# Editing an antibody against a bacterial anti-sigma factor antagonist

The target is a bacterial anti-sigma factor antagonist: MAVFQYSSTKHGGVTVIHIGGSLDAETSPKFDSKIKGEIDKGARKIVCNMAHLDYIASAGLGVLIAANDILSKQGGEIRLSAMNEKIKKIFKLLGFIRLFKLFESDQKAIDSFKGL

The starting antibody Fv, numbered sequentially along its heavy (H:) and light (L:) chains, is: VH: QVQLTESGPGLVAPSQSLSITCTVSGFSRSLLFIHWVRQPPGKGLEWLVVILAKGFGLYNSALKSRLSISKDNSKSQVFLKMNSLQTDDTAMYYCARMLFGNYWGQGTTLTVSS VL: DIELTQSPATLSVTPGDSVSLSCRASQSVHKELHWYQQKSHESPRLLIKYANTLESGIPSRFSGSGSGTDFTLSINSVETEDFGMYFCQQDYLFPFTFGGGTKLEIK

Co-folded model of the target and the binder:
Amino acid sequence: MAVFQYSSTKHGGVTVIHIGGSLDAETSPKFDSKIKGEIDKGARKIVCNMAHLDYIASAGLGVLIAANDILSKQGGEIRLSAMNEKIKKIFKLLGFIRLFKLFESDQKAIDSFKGL
Amino acid sequence: QVQLTESGPGLVAPSQSLSITCTVSGFSRSLLFIHWVRQPPGKGLEWLVVILAKGFGLYNSALKSRLSISKDNSKSQVFLKMNSLQTDDTAMYYCARMLFGNYWGQGTTLTVSS
Amino acid sequence: DIELTQSPATLSVTPGDSVSLSCRASQSVHKELHWYQQKSHESPRLLIKYANTLESGIPSRFSGSGSGTDFTLSINSVETEDFGMYFCQQDYLFPFTFGGGTKLEIK
């Protein structure tokens, strides 16, 4: 059984999403549906906490990129928090640092939306 | 339902530049994740580039200095530009989408010949 | 770059035979390995995604196995429509790379 965990909370005008487990071909459709649901309900400023993410394949990266593209057209953005070193290396190697802002914690990512 | 169609100049002289267009229809997402892949006659497939965001592509490092990718959302088109063409750039050029489905165009042939 | 080595280069068989095609990666690609079929003058057609998941519309005689560095495409009871080229492809790390191909031809 593929394991993927998702939860969301709101902190003022910021939606904080926690994802965990594995994002692959089997689990990425669920992630896509969940995050699009947040956007449809009005989320614009999203923090995606990746502390418990063990694995991410191209399908999972694609969901993040596609969601961020939608948000950018609506004045919003996804910012990432608590990424482990393995996933950080993948993002750096692929140049994805240019697409997302990375933070050490949820609170720092939340605060980044307040003070731009 | 999703359909990709390549179009390009067909025959080009060495040292010149080209632009190949991928036109996308039936698409449920933006033009993200369109790839370009080429295949020289009788040879294997070589991945060239994928478009990941407005103005941002991720390129095959061996060819990066000669390639650029862009898009026009209003026309549902993705453009591959390649400079400094040589005869060994002769190949079938495909556009493809490999995420959220798997779709390939029929390809367009580029011949680089003096 | 992650090199994918396919073997054998050519496989000559009679319809009804069962065959296995090999793809070996120069480093682990986990399960991010895909198999395509390409017939003469046609675009590649995805058969197997993520090592072992059959693409919608592909006959069940096709199957995939493996993870890490060693992958196998199996065709149970080859049919005449199956002759052509088979490529493996990885999308774990950029640049994406393809194997050199295995030609499946009639004996």

All structures and effects described here come from computer prediction, not from measurement.

## Trial 1

Neither H:G55 in CDR-H2 nor L:T53 in CDR-L2 keeps steady contact with the target (whose residues carry no prefix). What happens when H:G55D/L:T53R gives both a charge?

The pair is predicted to boost binding and becomes the template, the design on which further edits are made. L:R53 forms a salt bridge with E26 in a target loop, H:F56 gains contact with F96, and H:D55 finds no lasting partner. Charge pairing may help, though neither edit is tested alone.

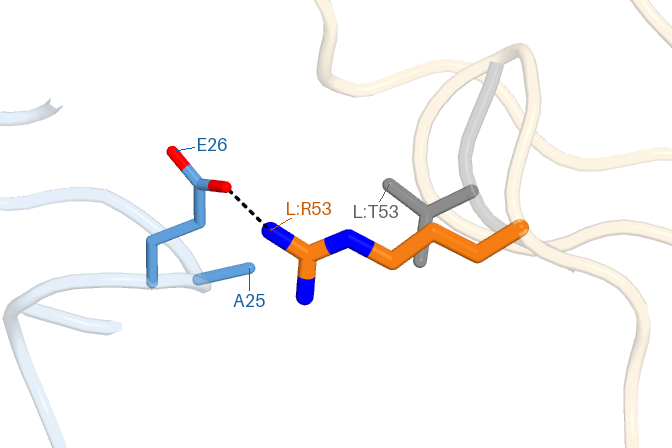
L:T53R is shown near A25 and E26, with the old side chain gray, the new one orange and target residues blue. These views use one predicted model apiece and draw its polar contacts as dashes; only those that persist from model to model count as bonds in the text.

## Trial 2

In CDR-H1, H:S30 hydrogen-bonds to D69 and K73, while H:F33 lies against G62, I65 and A66 on a target helix. How does H:S30R/H:F33V fare?

It is a far poorer predicted binder, and the template stays. No reliable binding position emerges, so the new contacts are unknown. Arginine may be too long for serine's place, or valine too short to cover the helix.

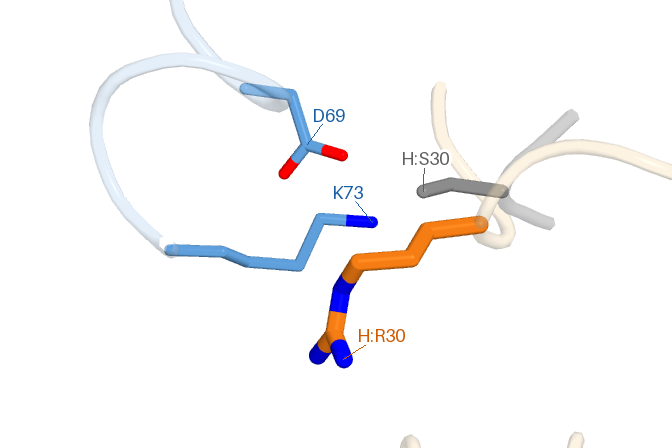
H:S30R is shown with D69 and K73.

## Trial 3

H:L52 in CDR-H2 touches I65 and F96, and L:Y50 in CDR-L2 rests on A25. What follows when H:L52F/L:Y50N adds one ring and removes another?

The modelled interface deteriorates, so both edits are dropped. H:F52 keeps I65, but both it and H:F56 lose F96. L:N50 leaves A25 and only grazes E26. Although H:L32 picks up A66, the net loss of nonpolar packing may explain the decline.

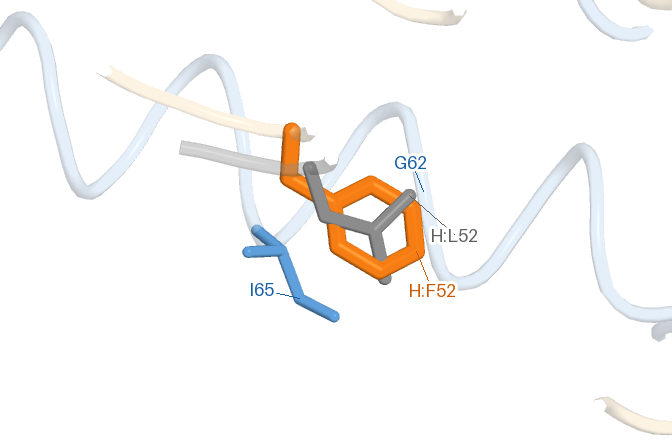
H:L52F appears with G62 and I65, the old binder superimposed on the new pose.

## Trial 4

H:S30 bonds to D69 and K73, and H:L58 in CDR-H2 meets L94 and F96. What does the chemically conservative H:S30N/H:L58I do?

It is predicted to diminish binding and is set aside. H:N30 has no steady contact, H:I58 retains only F96, and H:F33 slips off I65. Asparagine can hydrogen-bond, but perhaps not with the geometry that serine offers here.

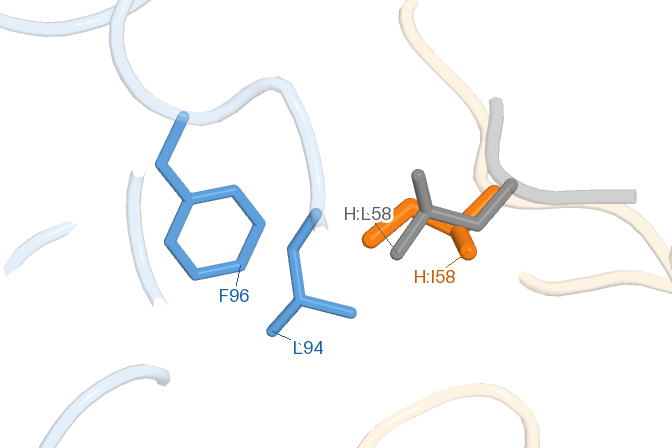
H:L58I is shown beside L94 and F96.

## Trial 5

The ring of H:F56 in CDR-H2 covers G95, F96, R98 and L99, while L:H30 in CDR-L1 leans on Y55. What if H:F56L/L:H30I makes both side chains aliphatic?

The modelled interface deteriorates sharply, leaving the template in place. The variant cannot be placed on the target with confidence. Flat rings may fit these surfaces better than branched chains do, but either edit could be responsible.

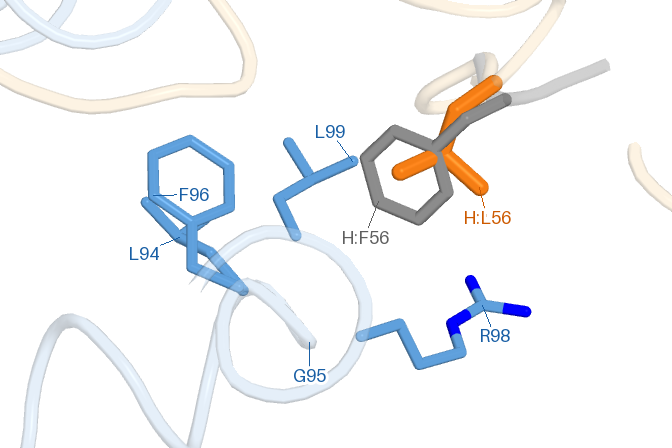
H:F56L appears with L94, G95, F96, R98 and L99, the variant superimposed on the earlier design's pose.

## Trial 6

L:P95 sits in CDR-L3 without any consistent target contact. How does L:P95L affect the design?

This variant is a much better predicted binder and takes over as the template. L:L95 packs against L94, the backbones of L:L93 and L:F94 form hydrogen bonds to S58, and L:F94 reaches L61, although L:F96 loses S58. Removing proline's backbone constraint probably lets the loop settle against the target, while leucine adds a hydrophobic contact.

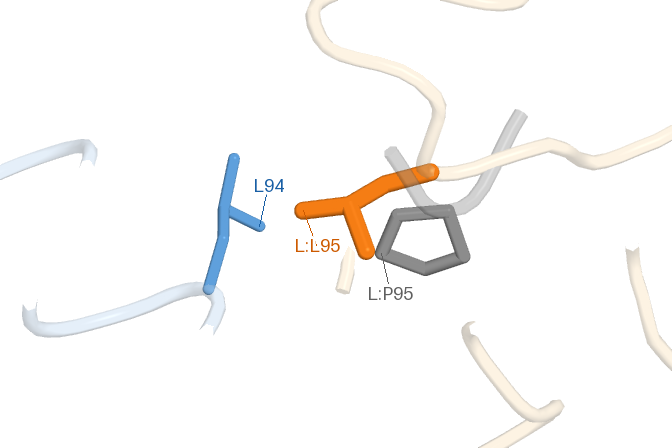
L:P95L is shown next to L94.

## Trial 7

H:L52 contacts I65 and F96, and H:F100 in CDR-H3 sits over G62 and V63. What comes of the more polar H:L52Y/H:F100R?

The result is a poorer predicted binder, which is not kept. H:Y52 holds the same partners. H:R100 trades its own for A66 and a salt bridge with D32, but comes close to the positive K36. Elsewhere, some packing is gained, while L:L93 loses its bond to S58, H:F33 loses A66 and L:H30 loses Y55. Repulsion and these losses may outweigh the salt bridge.

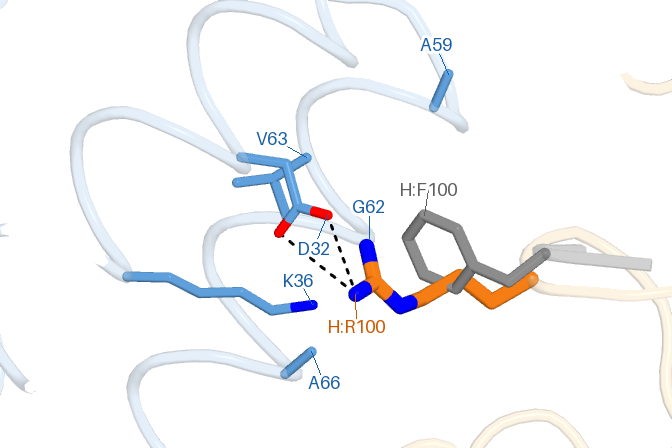
H:F100R is shown among D32, K36, A59, G62, V63 and A66.

## Trial 8

In the current template, H:L58 touches L94 and F96, while L:R53 merely brushes A25. What is the effect of H:L58I/L:R53W?

Predicted binding is essentially unchanged, and the template stands. H:I58 keeps both partners, and L:W53 lies against A25 and E26. The arginine thus seems dispensable at this stage. The apparent tolerance of H:L58I also points toward H:S30N as the problem in trial 4, though the template then was different.

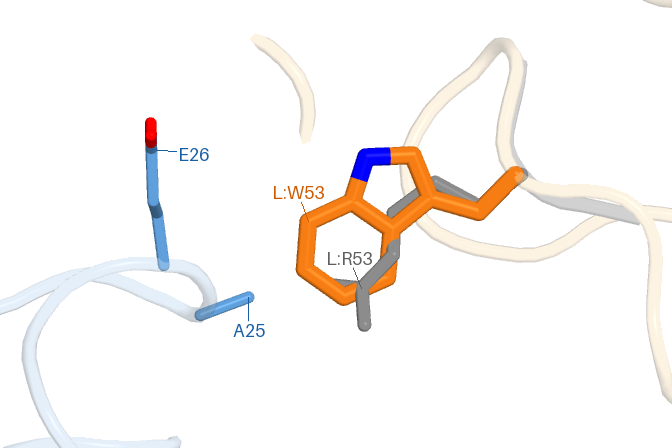
L:R53W is shown with A25 and E26.

## Trial 9

H:L52 meets I65 and F96, close to where H:F56 spans G95, F96, R98 and L99. How does the target receive H:L52M/H:F56L?

The pair is predicted to diminish binding greatly and is discarded. H:M52 keeps only F96, and H:L56 only F96 and L99. H:L32 gains I65, but H:F33, L:F94 and L:L95 all shed contacts. Both variants containing H:F56L fall steeply, suggesting that the broad ring matters, although that edit never appears alone.

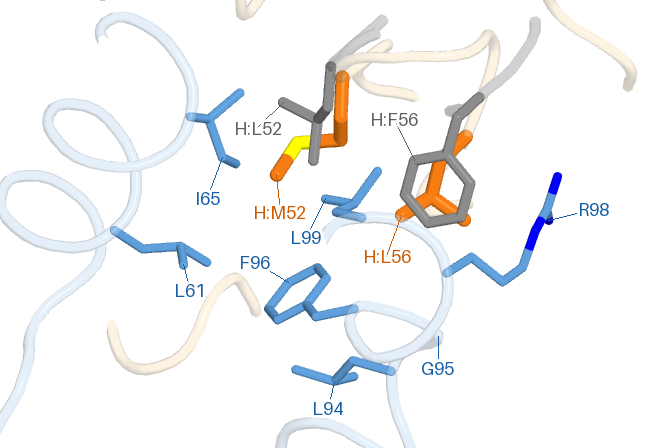
H:F56L and H:L52M are shown with L61, I65, L94, G95, F96, R98 and L99.

## Trial 10

H:F100 covers G62 and V63, while L:Y92 in CDR-L3 skims Y55 and S58. What happens when H:F100Y/L:Y92F adds a hydroxyl to one ring and takes it from the other?

The modelled interface is about as good as before, so the template remains. H:Y100 shifts to A66 and D32, hydrogen-bonding to the latter, and L:F92 settles on Y55. The new contacts may simply offset those given up.

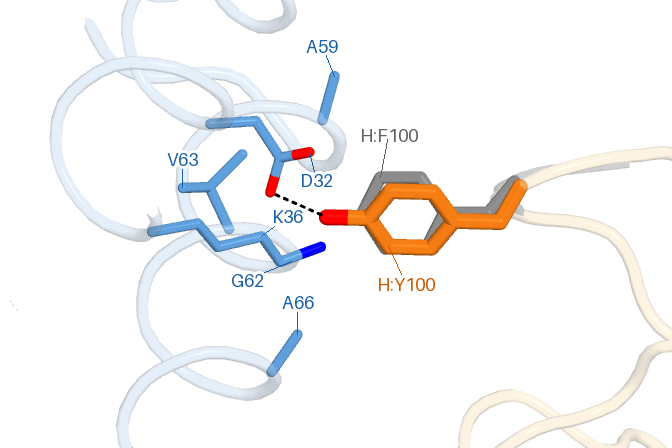
H:F100Y is shown among D32, K36, A59, G62, V63 and A66.

## Trial 11

H:L32 in CDR-H1 rests against D69, and L:E32 in CDR-L1 lightly touches Y55, A57 and S58. What does H:L32I/L:E32D bring?

Predicted binding hardly moves, and neither edit is adopted. H:I32 adds I65 while keeping D69, and L:D32 stays just as loosely engaged. Each edit preserves its residue's chemical character, which may be enough here.

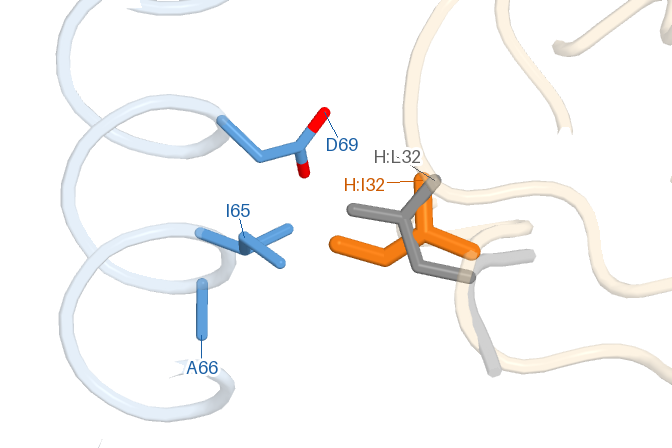
H:L32I is shown beside I65, A66 and D69.

## Trial 12

H:F33 lies on G62, I65 and A66, and H:L52 on I65 and F96. What if H:F33L/H:L52V shrinks both?

The modelled interface holds roughly level, and the template is retained. H:L33 gives up A66, H:V52 and H:F56 lose F96, and L:L95 loses L94. Meanwhile, H:R29 gains a salt bridge with D40, packing against I70 and a backbone hydrogen bond to K73, which may compensate. A ring at H:33 appears not to be essential.

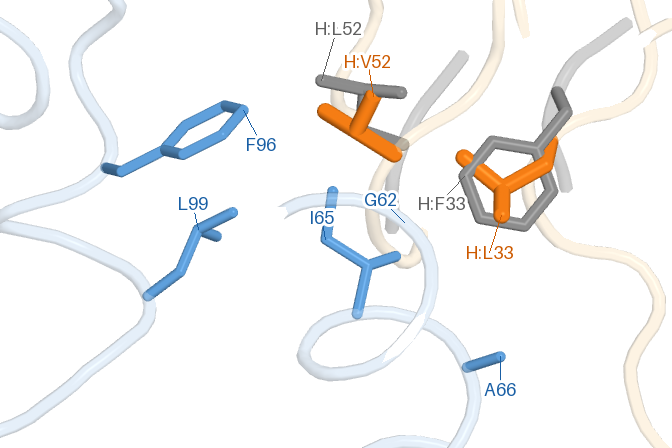
H:F33L and H:L52V are shown with G62, I65, A66, F96 and L99.

## Trial 13

H:M98 in CDR-H3 has no regular target partner, and L:Y92 only skims Y55 and S58. Where does H:M98F/L:Y92T lead?

The modelled interface improves, making this the new template. H:F98 still has no steady contact, and L:T92 just grazes S58. Elsewhere, H:D55 gains a backbone hydrogen bond to R98, H:L99 reaches G62, and L:D91 bonds to S58 through its side chain instead of its backbone. H:L52 loses F96, and H:F100 loosens from G62. The benefit looks indirect, perhaps through loop shape, and cannot be assigned to either edit.

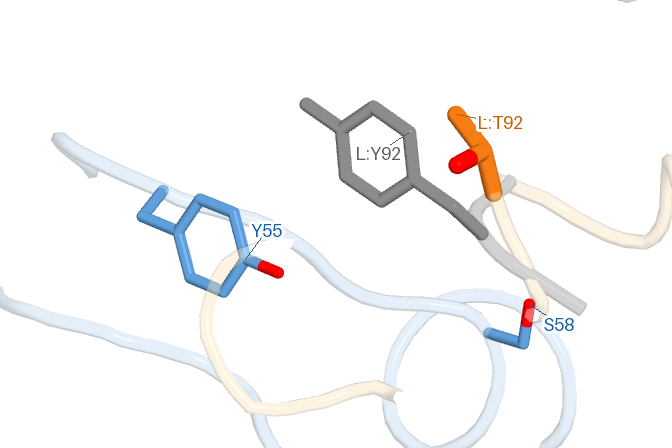
L:Y92T is shown near Y55 and S58.

## Trial 14

H:L99 in CDR-H3 now packs against A59 and G62, while L:T92 is in faint contact with S58. How does H:L99P/L:T92S compare?

It is a poorer predicted binder and goes no further. H:P99 makes no stable contact, and L:S92 grazes S58 as threonine did. H:F100 regains G62, but L:L93 loses L61. Proline probably lacks the reach to cover these small helix residues and may also distort the loop.

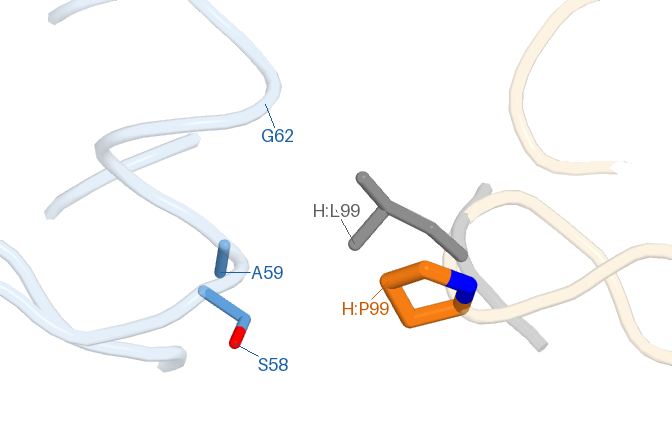
H:L99P is shown with S58, A59 and G62.

## Trial 15

H:A53 in CDR-H2 is at the fringe of L99, and H:F100 now only brushes G62, V63 and A66. What comes of giving each a hydroxyl with H:A53S/H:F100Y?

There is little change in predicted binding, so the template carries on. Both new residues keep the same light contacts, and H:L99 loses G62. Neither hydroxyl finds a hydrogen-bond partner on the target, which may explain the indifference.

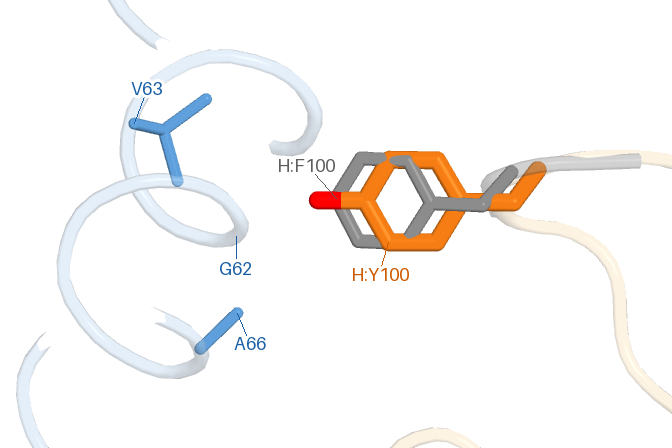
H:F100Y is shown near G62, V63 and A66.

## Trial 16

L:F94 in CDR-L3 bonds to S58 through its backbone and packs against S58, L61 and G62. What does L:F94N do?

It is predicted to diminish binding severely, and phenylalanine stays. L:N94 preserves the bond and packing at S58 but loses L61 and G62. Its neighbour L:L93 comes away from A57, L61 and F96, though L:R53 recovers its salt bridge with E26. The ring likely both covers the helix and braces the loop, jobs that a small polar side chain does poorly.

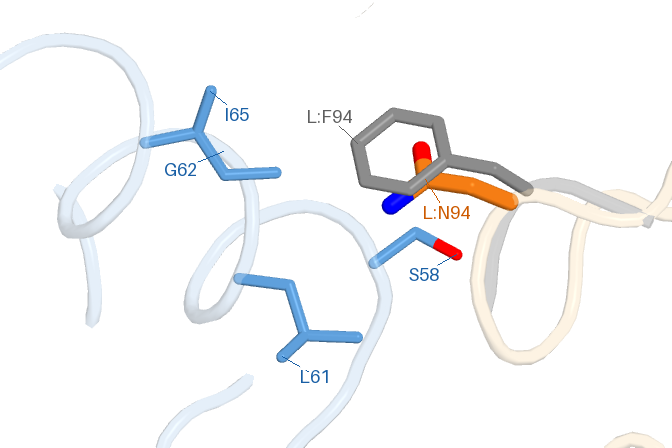
L:F94N is shown with S58, L61, G62 and I65.

## Trial 17

L:L93 nestles among A57, L61, L94 and F96, with its backbone bonded to S58. How does the design respond to L:L93S?

The modelled interface deteriorates, and the edit is rejected. L:S93 touches only L94. Backbone bonds to S58 vanish here and at L:F94, as does the one from H:D55 to R98, and L:E32 approaches the like-charged D24. New contacts from H:L52 to F96 and from the L:D91 backbone to S58 do not make up the difference. Leucine probably fills a hydrophobic hollow that serine cannot.

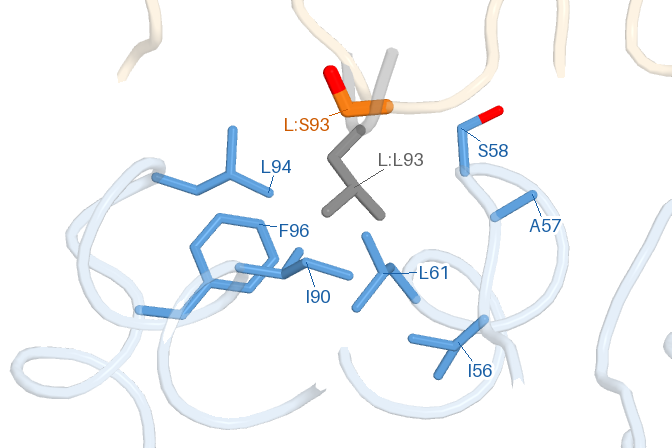
L:L93S is shown among I56, A57, S58, L61, I90, L94 and F96.

## What the predictions favor

The best design is the template from trial 13, carrying H:G55D/H:M98F/L:T53R/L:Y92T/L:P95L. It is a far better predicted binder than the start, with a confidently modelled interface.

Its sequence is: VH: QVQLTESGPGLVAPSQSLSITCTVSGFSRSLLFIHWVRQPPGKGLEWLVVILAKDFGLYNSALKSRLSISKDNSKSQVFLKMNSLQTDDTAMYYCARFLFGNYWGQGTTLTVSS VL: DIELTQSPATLSVTPGDSVSLSCRASQSVHKELHWYQQKSHESPRLLIKYANRLESGIPSRFSGSGSGTDFTLSINSVETEDFGMYFCQQDTLFLFTFGGGTKLEIK

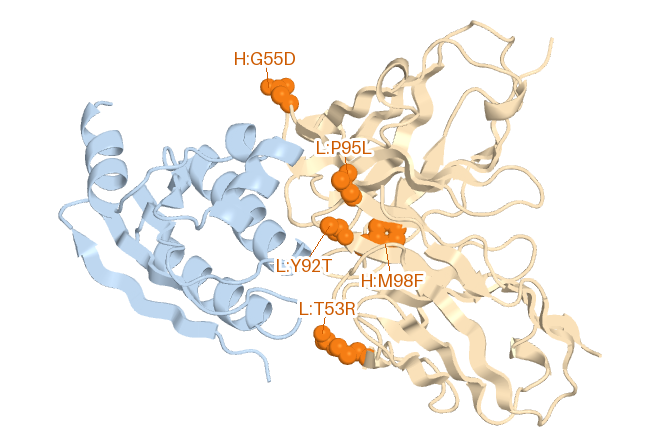
The final complex has the target in pale blue, the binder in pale orange and the side chains that differ from the start as orange spheres.

The predictions favor hydrophobic cover over the target's L61, G62, I65, L94 and F96, along with hydrogen bonds to S58. The clearest evidence comes from single edits in CDR-L3, which support leucine at L:93, phenylalanine at L:94 and leucine in place of proline at L:95.

Paired edits suggest keeping an aromatic ring at H:56 over G95, F96, R98 and L99, leucine at H:99 against A59 and G62, and a small serine at H:30 for D69 and K73. Similar side chains seem acceptable at H:32, H:58, H:100 and L:32, and L:53 accepts arginine or tryptophan.

The models argue against small polar residues at L:93 and L:94 and, less directly, against leucine at H:56, proline at H:99 and arginine at H:100 near K36. In these predictions, an added salt bridge does not make up for lost hydrophobic packing at the heart of the interface.